# A minibinder at the helices, strands and loops of an N-acetyltransferase

A leucine on a loop of the target, an N-acetyltransferase from Lactobacillaceae, offers a hydrophobic knob around which the third and fourth helices of a 63-residue minibinder gather. Nearby lie nonpolar strand residues and a largely acidic rim.

Target sequence: MLFKYKNDYEKIAMGFLSFIPDLKEVSHVQSELAFYNQDDQHVLYLWQNDEGDFAGVVGVEIGTDFILVRHMSLSPAERTDTNLFRILNELAALYPDNRVMGSLDTAPLIAKWEQQQTKEMD

Starting binder: NAEIERMRTAEDLRAYLEKKAKENPGSEAAVKYEWVLEKLKSTKNKEEFARIIIRQLKRKANQ

The two are predicted to dock like this:
Amino acid sequence: MLFKYKNDYEKIAMGFLSFIPDLKEVSHVQSELAFYNQDDQHVLYLWQNDEGDFAGVVGVEIGTDFILVRHMSLSPAERTDTNLFRILNELAALYPDNRVMGSLDTAPLIAKWEQQQTKEMD
Amino acid sequence: NAEIERMRTAEDLRAYLEKKAKENPGSEAAVKYEWVLEKLKSTKNKEEFARIIIRQLKRKANQ
């Protein structure tokens, strides 16, 4: 289940973002959190698993007819294709009029998720 | 990178992505450029999408 980031969750969100290779430095994580706090077009979600624990984050930028996934990070124990696709399905349900898209960093994940959807239709 | 800093439009991004996809054909790196290129071509709001990708490229170049 996706919960909109609040500053109360800063340490948890920083922990998940730091698993992303480009964000290993604390200053880079802080910069990205500031980017998500600048307006309503940049949204960070915490992902809560079935046990009620926050287990990851997904960061998006909202476009007119798309949702661009900027960041996707799960704790190592939860980092499975099943969970990654589940998060993308939950995100798509929050924005039913917008197509889920990837950045250069997230494009491989989005492509894999799209292929899984096409396979299910076939 | 001067090419990234000059980049402004969806056409600029398209040309960059095509070049990057051809630098290492068949690689995992080429796949991401090809995917984003395909999405750029198919989206209605090309300049909006391109602006977001270009900003990401510029931010990474300025790390």

All structures and outcomes here are computed, and none has been confirmed by experiment. Each step makes one or more replacements in the parent sequence, the best binder up to that point.

## 1. Lys39Asn

Binder Lys39, in helix 3, rests on target Met101 and pairs with Glu114, but lies near the target's positive Arg99. Lys39Asn is predicted to make the design bind better, and is carried forward.

Asparagine keeps the Met101 contact and hydrogen-bonds to the backbone of target Gly102. Binder Glu38 and Ser42 now engage Arg99, and binder Thr43 bonds to target Asp65. Removing the repulsion probably lets this stretch settle against the target.

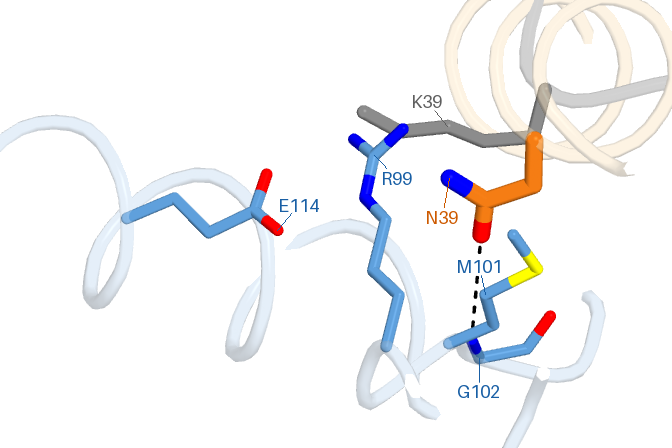
Lys39Asn, with the old side chain gray, the new one orange, and target Arg99, Met101, Gly102 and Glu114 blue. These views use one predicted model apiece and draw its polar contacts as dashes; the description keeps to bonds found in a majority of the models.

## 2. Lys32Arg

Binder Lys32, in helix 3, lies against target Leu104 and Pro108. With Lys32Arg, the modelled binder performs like the parent sequence, which is retained. Arginine still meets Pro108 and bonds to the target backbone at Leu104 and Asp105, perhaps merely replacing bonds to water.

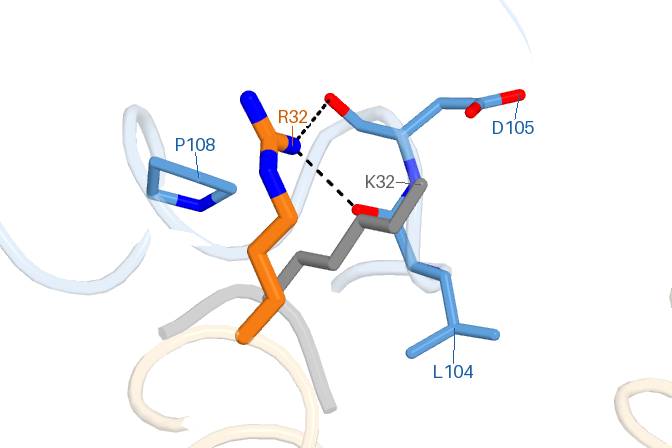
Lys32Arg beside target Leu104, Asp105 and Pro108.

## 3. Trp35Gln

Binder Trp35, in helix 3, covers Ala107 and Ala111 on a target helix. Against the parent sequence, Trp35Gln is computed to be equivalent and is set aside. Glutamine touches the same alanines, suggesting that they need no large ring. Binder Asn39 loses its bond to target Gly102 at no evident cost.

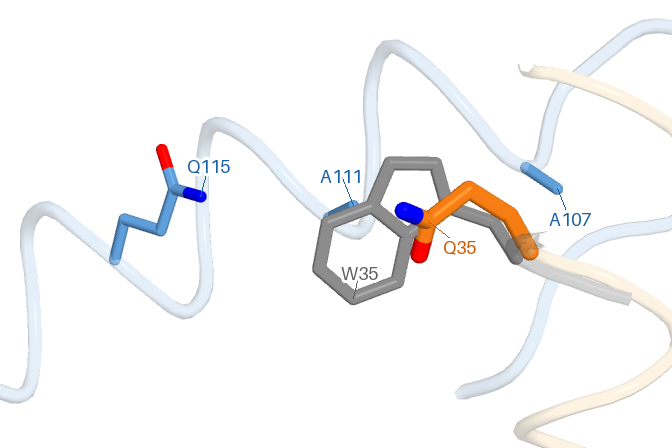
Trp35Gln with target Ala107, Ala111 and Gln115.

## 4. Glu38Asp

Binder Glu38, in helix 3, forms a salt bridge with target Arg99. The predicted outcome of Glu38Asp is no change in engagement, so glutamate stays. The shorter acid still reaches Arg99, while the bond from binder Asn39 to target Gly102 again appears dispensable.

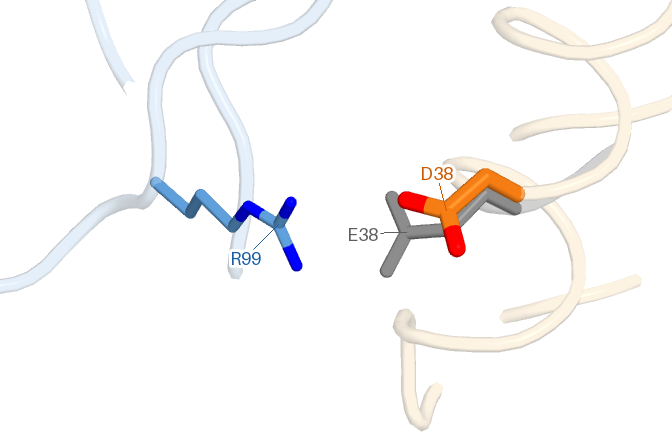
Glu38Asp opposite target Arg99.

## 5. Lys22Glu + Ile52Ala

Binder Lys22, in helix 2, has no lasting contact with the target, whereas Ile52, in helix 4, presses on target Glu61, Phe66 and Leu68. Together the replacements are expected to make the design bind better, and both enter the parent sequence.

Glu22 remains out of contact, and Ala52 only grazes Glu61 and Leu68. Binder Gln56 now engages target Arg70 and binder Arg59 bonds to target Ser31, although binder Phe49 leaves Leu68. Less bulk may let helix 4 reseat, but neither replacement is tested alone.

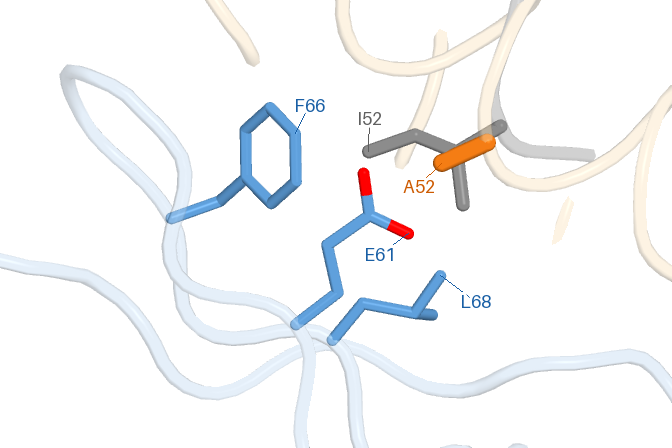
Ile52Ala over target Glu61, Phe66 and Leu68.

## 6. Thr43Lys + Lys44Tyr

In the binder loop between helices 3 and 4, Thr43 touches target Met101 and hydrogen-bonds to Asp65, which also bonds to the backbone of binder Lys44. With Thr43Lys + Lys44Tyr, the binder is predicted to fall far short of the parent sequence, and the pair is dropped.

Lys43 forms a salt bridge with Asp65 and touches target Phe66, but Tyr44 finds no stable partner. Binder Lys32, Trp35 and Ser42 lose their contacts with target Leu104, Ala107 and Arg99, respectively, and binder Glu48 nears the like-charged Asp65. The bulkier loop may displace helix 3, though the blame cannot be divided.

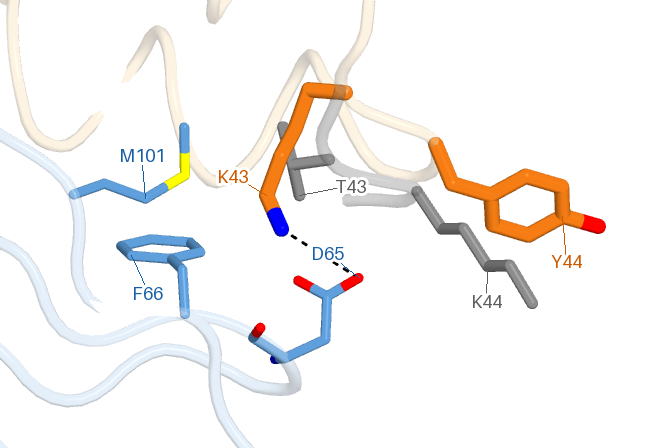
Thr43Lys + Lys44Tyr near target Asp65, Phe66 and Met101.

## 7. Lys32Arg + Arg55Glu

Binder Lys32 touches target Leu104 and Pro108. Binder Arg55, in helix 4, lies on target Phe35, bonds to His42 and pairs with Glu61. The double replacement is computed to match the parent sequence and is not kept.

Arg32 repeats its backbone bonds. Glu55 stays on Phe35 and pairs with target Arg70, which may offset losing His42 and facing the negative Glu61.

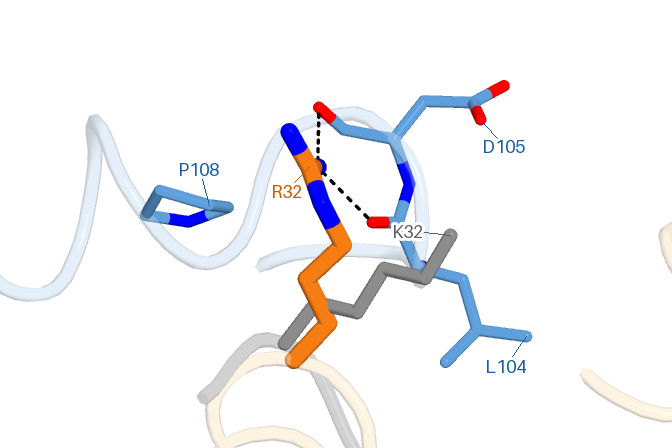
Lys32Arg with target Leu104, Asp105 and Pro108.

## 8. Glu38Trp

Binder Glu38 pairs with Arg99 on a target strand. For modelled engagement, Glu38Trp brings no change, and the parent sequence stands. Tryptophan only brushes Arg99, and binder Thr43 and Lys44 lose their bonds to target Asp65. These polar links seem to contribute little net benefit.

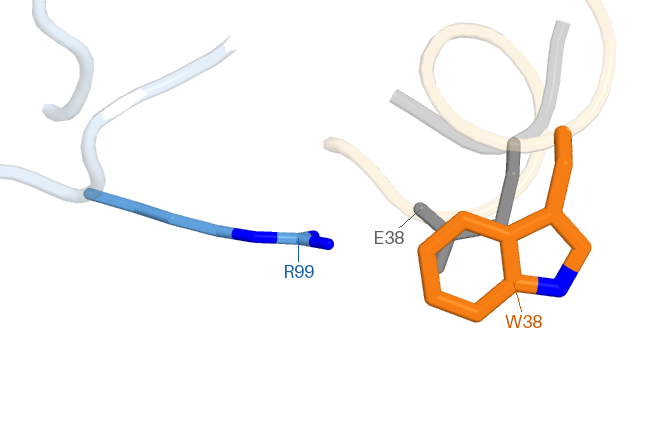
Glu38Trp beside target Arg99.

## 9. Lys32Gln + Asn39Pro

Binder Lys32 meets target Leu104 and Pro108, while binder Asn39 contacts target Met101 and Gly102. These replacements are predicted to make the design bind worse, and are discarded.

Gln32 keeps Pro108 and bonds to the Leu104 backbone. Pro39 keeps Met101 but loses the Gly102 bond. Proline is the likelier cause, since it lacks the amide hydrogen that a regular helix needs.

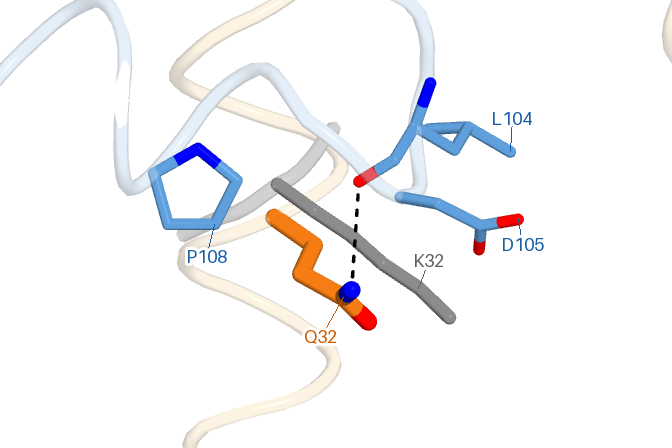
Lys32Gln near target Leu104, Asp105 and Pro108.

## 10. Trp35Gln + Arg55Glu

Binder Trp35 covers target Ala107 and Ala111, and binder Arg55 engages target Phe35, His42 and Glu61. With both replaced, the modelled binder performs like the parent sequence, and neither change is adopted.

Gln35 preserves the alanine contacts, and Glu55 again lies on target Phe35 and pairs with Arg70. With an acid and a base close together, this part of the target apparently accepts either charge.

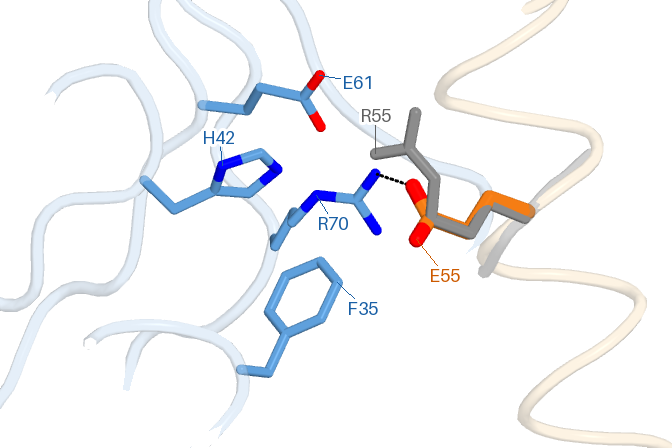
Arg55Glu among target Phe35, His42, Glu61 and Arg70.

## 11. Asn39Pro

Binder Asn39 rests on target Met101 and bonds to the Gly102 backbone. Relative to the parent sequence, Asn39Pro alone is computed to be worse and is rejected.

Proline retains only Met101. Because the Gly102 bond disappears harmlessly in steps 3 and 4, strain in helix 3 is a more plausible reason than the missing bond. Proline could thus account for the loss in step 9 as well.

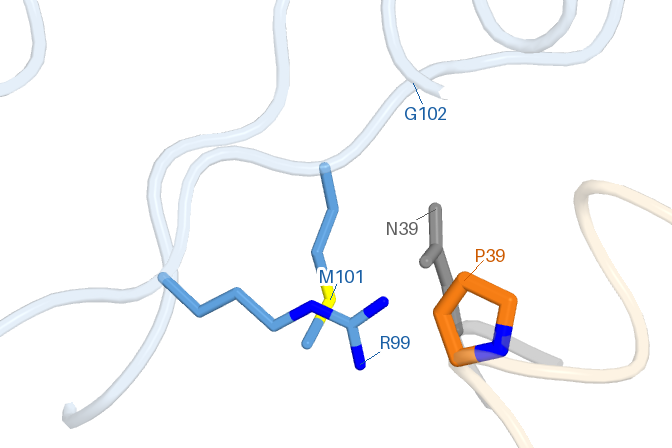
Asn39Pro with target Arg99, Met101 and Gly102.

## 12. Asn45His

Asn45, in the binder loop, sits against target Thr64 and Asp65 and hydrogen-bonds to the latter. The expected result of Asn45His is unchanged engagement, so asparagine remains. Histidine touches the same residues without the bond, which suggests that contact is sufficient here.

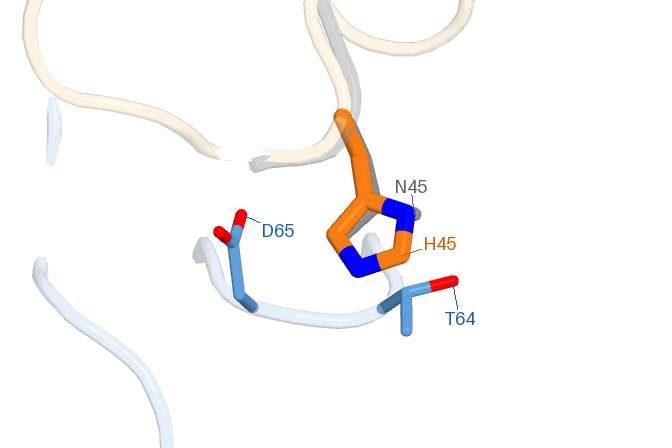
Asn45His against target Thr64 and Asp65.

## 13. Lys44Arg

Binder Lys44 bonds to target Asp65 through its main chain. Lys44Arg is predicted to make the design bind no differently, and is not carried forward. Arginine preserves both the charge and the bond, which does not directly involve the side chain.

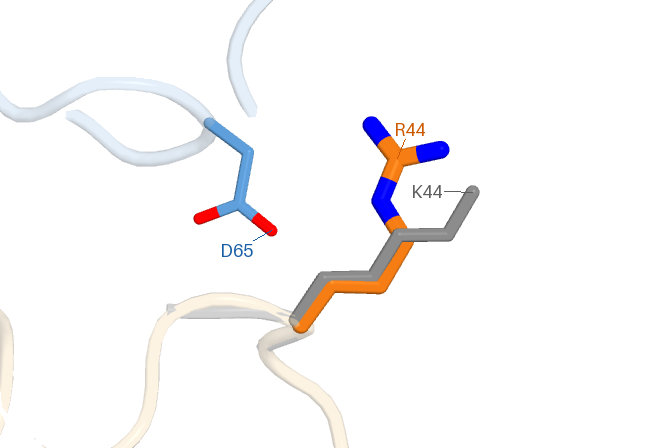
Lys44Arg beside target Asp65.

## 14. Asn45Leu

Binder Asn45 touches target Thr64 and offers a hydrogen bond to Asp65. Given leucine instead, the binder is computed to perform like the parent sequence, which stays in place. Leucine lies against both residues without that bond, and binder Thr43 and Lys44 also release Asp65. The loop's hydrogen bonds again look nonessential.

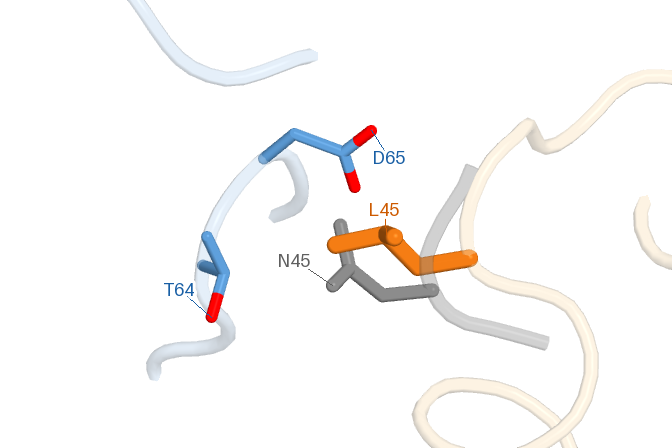
Asn45Leu against target Thr64 and Asp65.

## 15. Glu38Asp

Binder Glu38 still pairs with target Arg99 in the parent sequence established at step 5. In this background, Glu38Asp is predicted to be equivalent and is left out. Aspartate now makes no persistent contact, and binder Trp35 slips off target Ala107. As in step 8, the salt bridge seems optional.

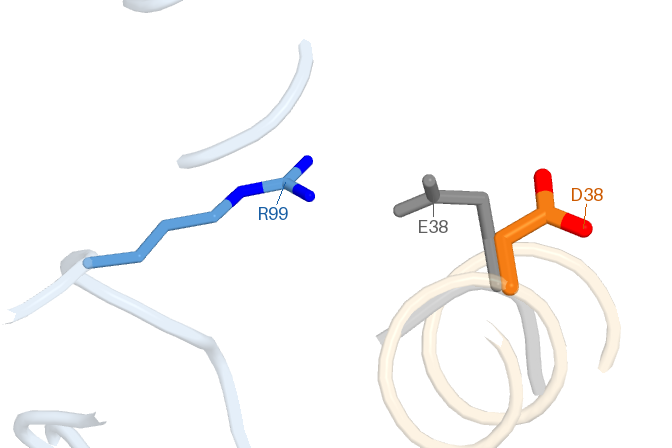
Glu38Asp with target Arg99.

## 16. Trp35Tyr + Asn45His

Binder Trp35 lies on target Ala107 and Ala111, and binder Asn45 on target Thr64 and Asp65. The modelled effect of the pair on engagement is no change, and the parent sequence is kept.

Tyr35 holds the alanines, reaches target Ile110 and bonds to Glu114. His45 gives up the Asp65 bond, and binder Ile53 leaves target Ser103. Gains and losses may cancel, or may each be small.

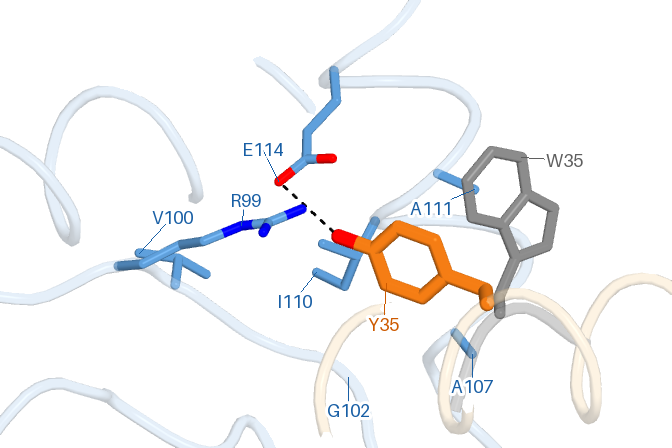
Trp35Tyr amid target residues including Ala107, Ile110, Ala111 and Glu114.

## 17. Lys44Asn

Binder Lys44 contacts target Asp65 only by a backbone hydrogen bond. Lys44Asn is expected to leave binding as it is, and lysine stays. Asparagine keeps the bond, so a positive charge here appears unnecessary despite the neighbouring acid.

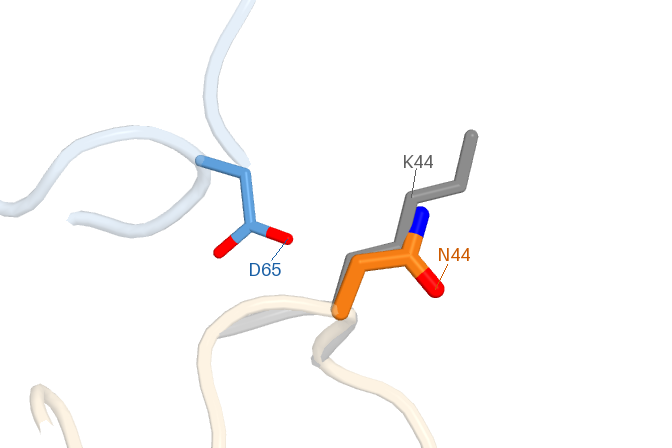
Lys44Asn near target Asp65.

## 18. Arg55Lys

Binder Arg55 lies on target Phe35 and makes polar links to His42 and Glu61. With Arg55Lys, the binder is predicted to perform like the parent sequence, which is retained.

Lysine reproduces those contacts, though close to the positive target Arg70. Binder Gln56 lets go of Arg70, and the backbone of binder Ala52 bonds to it instead, perhaps in compensation.

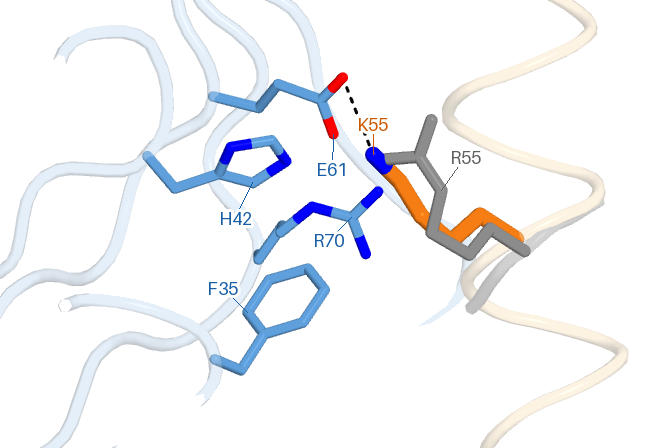
Arg55Lys among target Phe35, His42, Glu61 and Arg70.

## What the target asks of a binder

The best design carries Lys22Glu + Lys39Asn + Ile52Ala. Its interface is modelled with confidence, and it is predicted to bind far better than the starting design.

Final binder: NAEIERMRTAEDLRAYLEKKAEENPGSEAAVKYEWVLENLKSTKNKEEFARAIIRQLKRKANQ

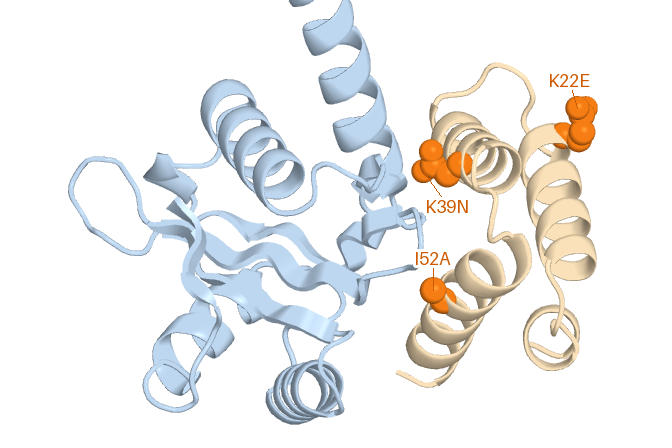
The whole final complex, with the target pale blue, the binder pale orange and the side chains that differ from the start as orange spheres.

The predictions favor a nonpolar centre with a polar rim. Binder Tyr33, Val36 and Leu57 surround target Leu104, binder Phe49 covers target Phe66 and Met101, and binder Ile53 meets target Leu68. At the rim, binder Glu48 bonds to target Thr64, binder Arg59 pairs with target Glu32, and binder Lys60 with target Asp22 and Asp105. These positions are never varied, so their roles rest on modelled contacts alone.

Among the binder positions tested, the predictions favor neutral asparagine at 39, near target Arg99, and a small side chain at 52, a change seen only together with Glu22. Positions 32, 35, 38, 45 and 55 tolerate varied chemistry, and extra hydrogen bonds at 32 or 35 bring no computed gain. Position 44 accepts lysine, arginine or asparagine.

The predictions disfavor lysine or proline at binder position 39 and, most strongly, the combination of Lys43 and Tyr44 in the binder loop, where a new salt bridge comes with lost contacts along helix 3.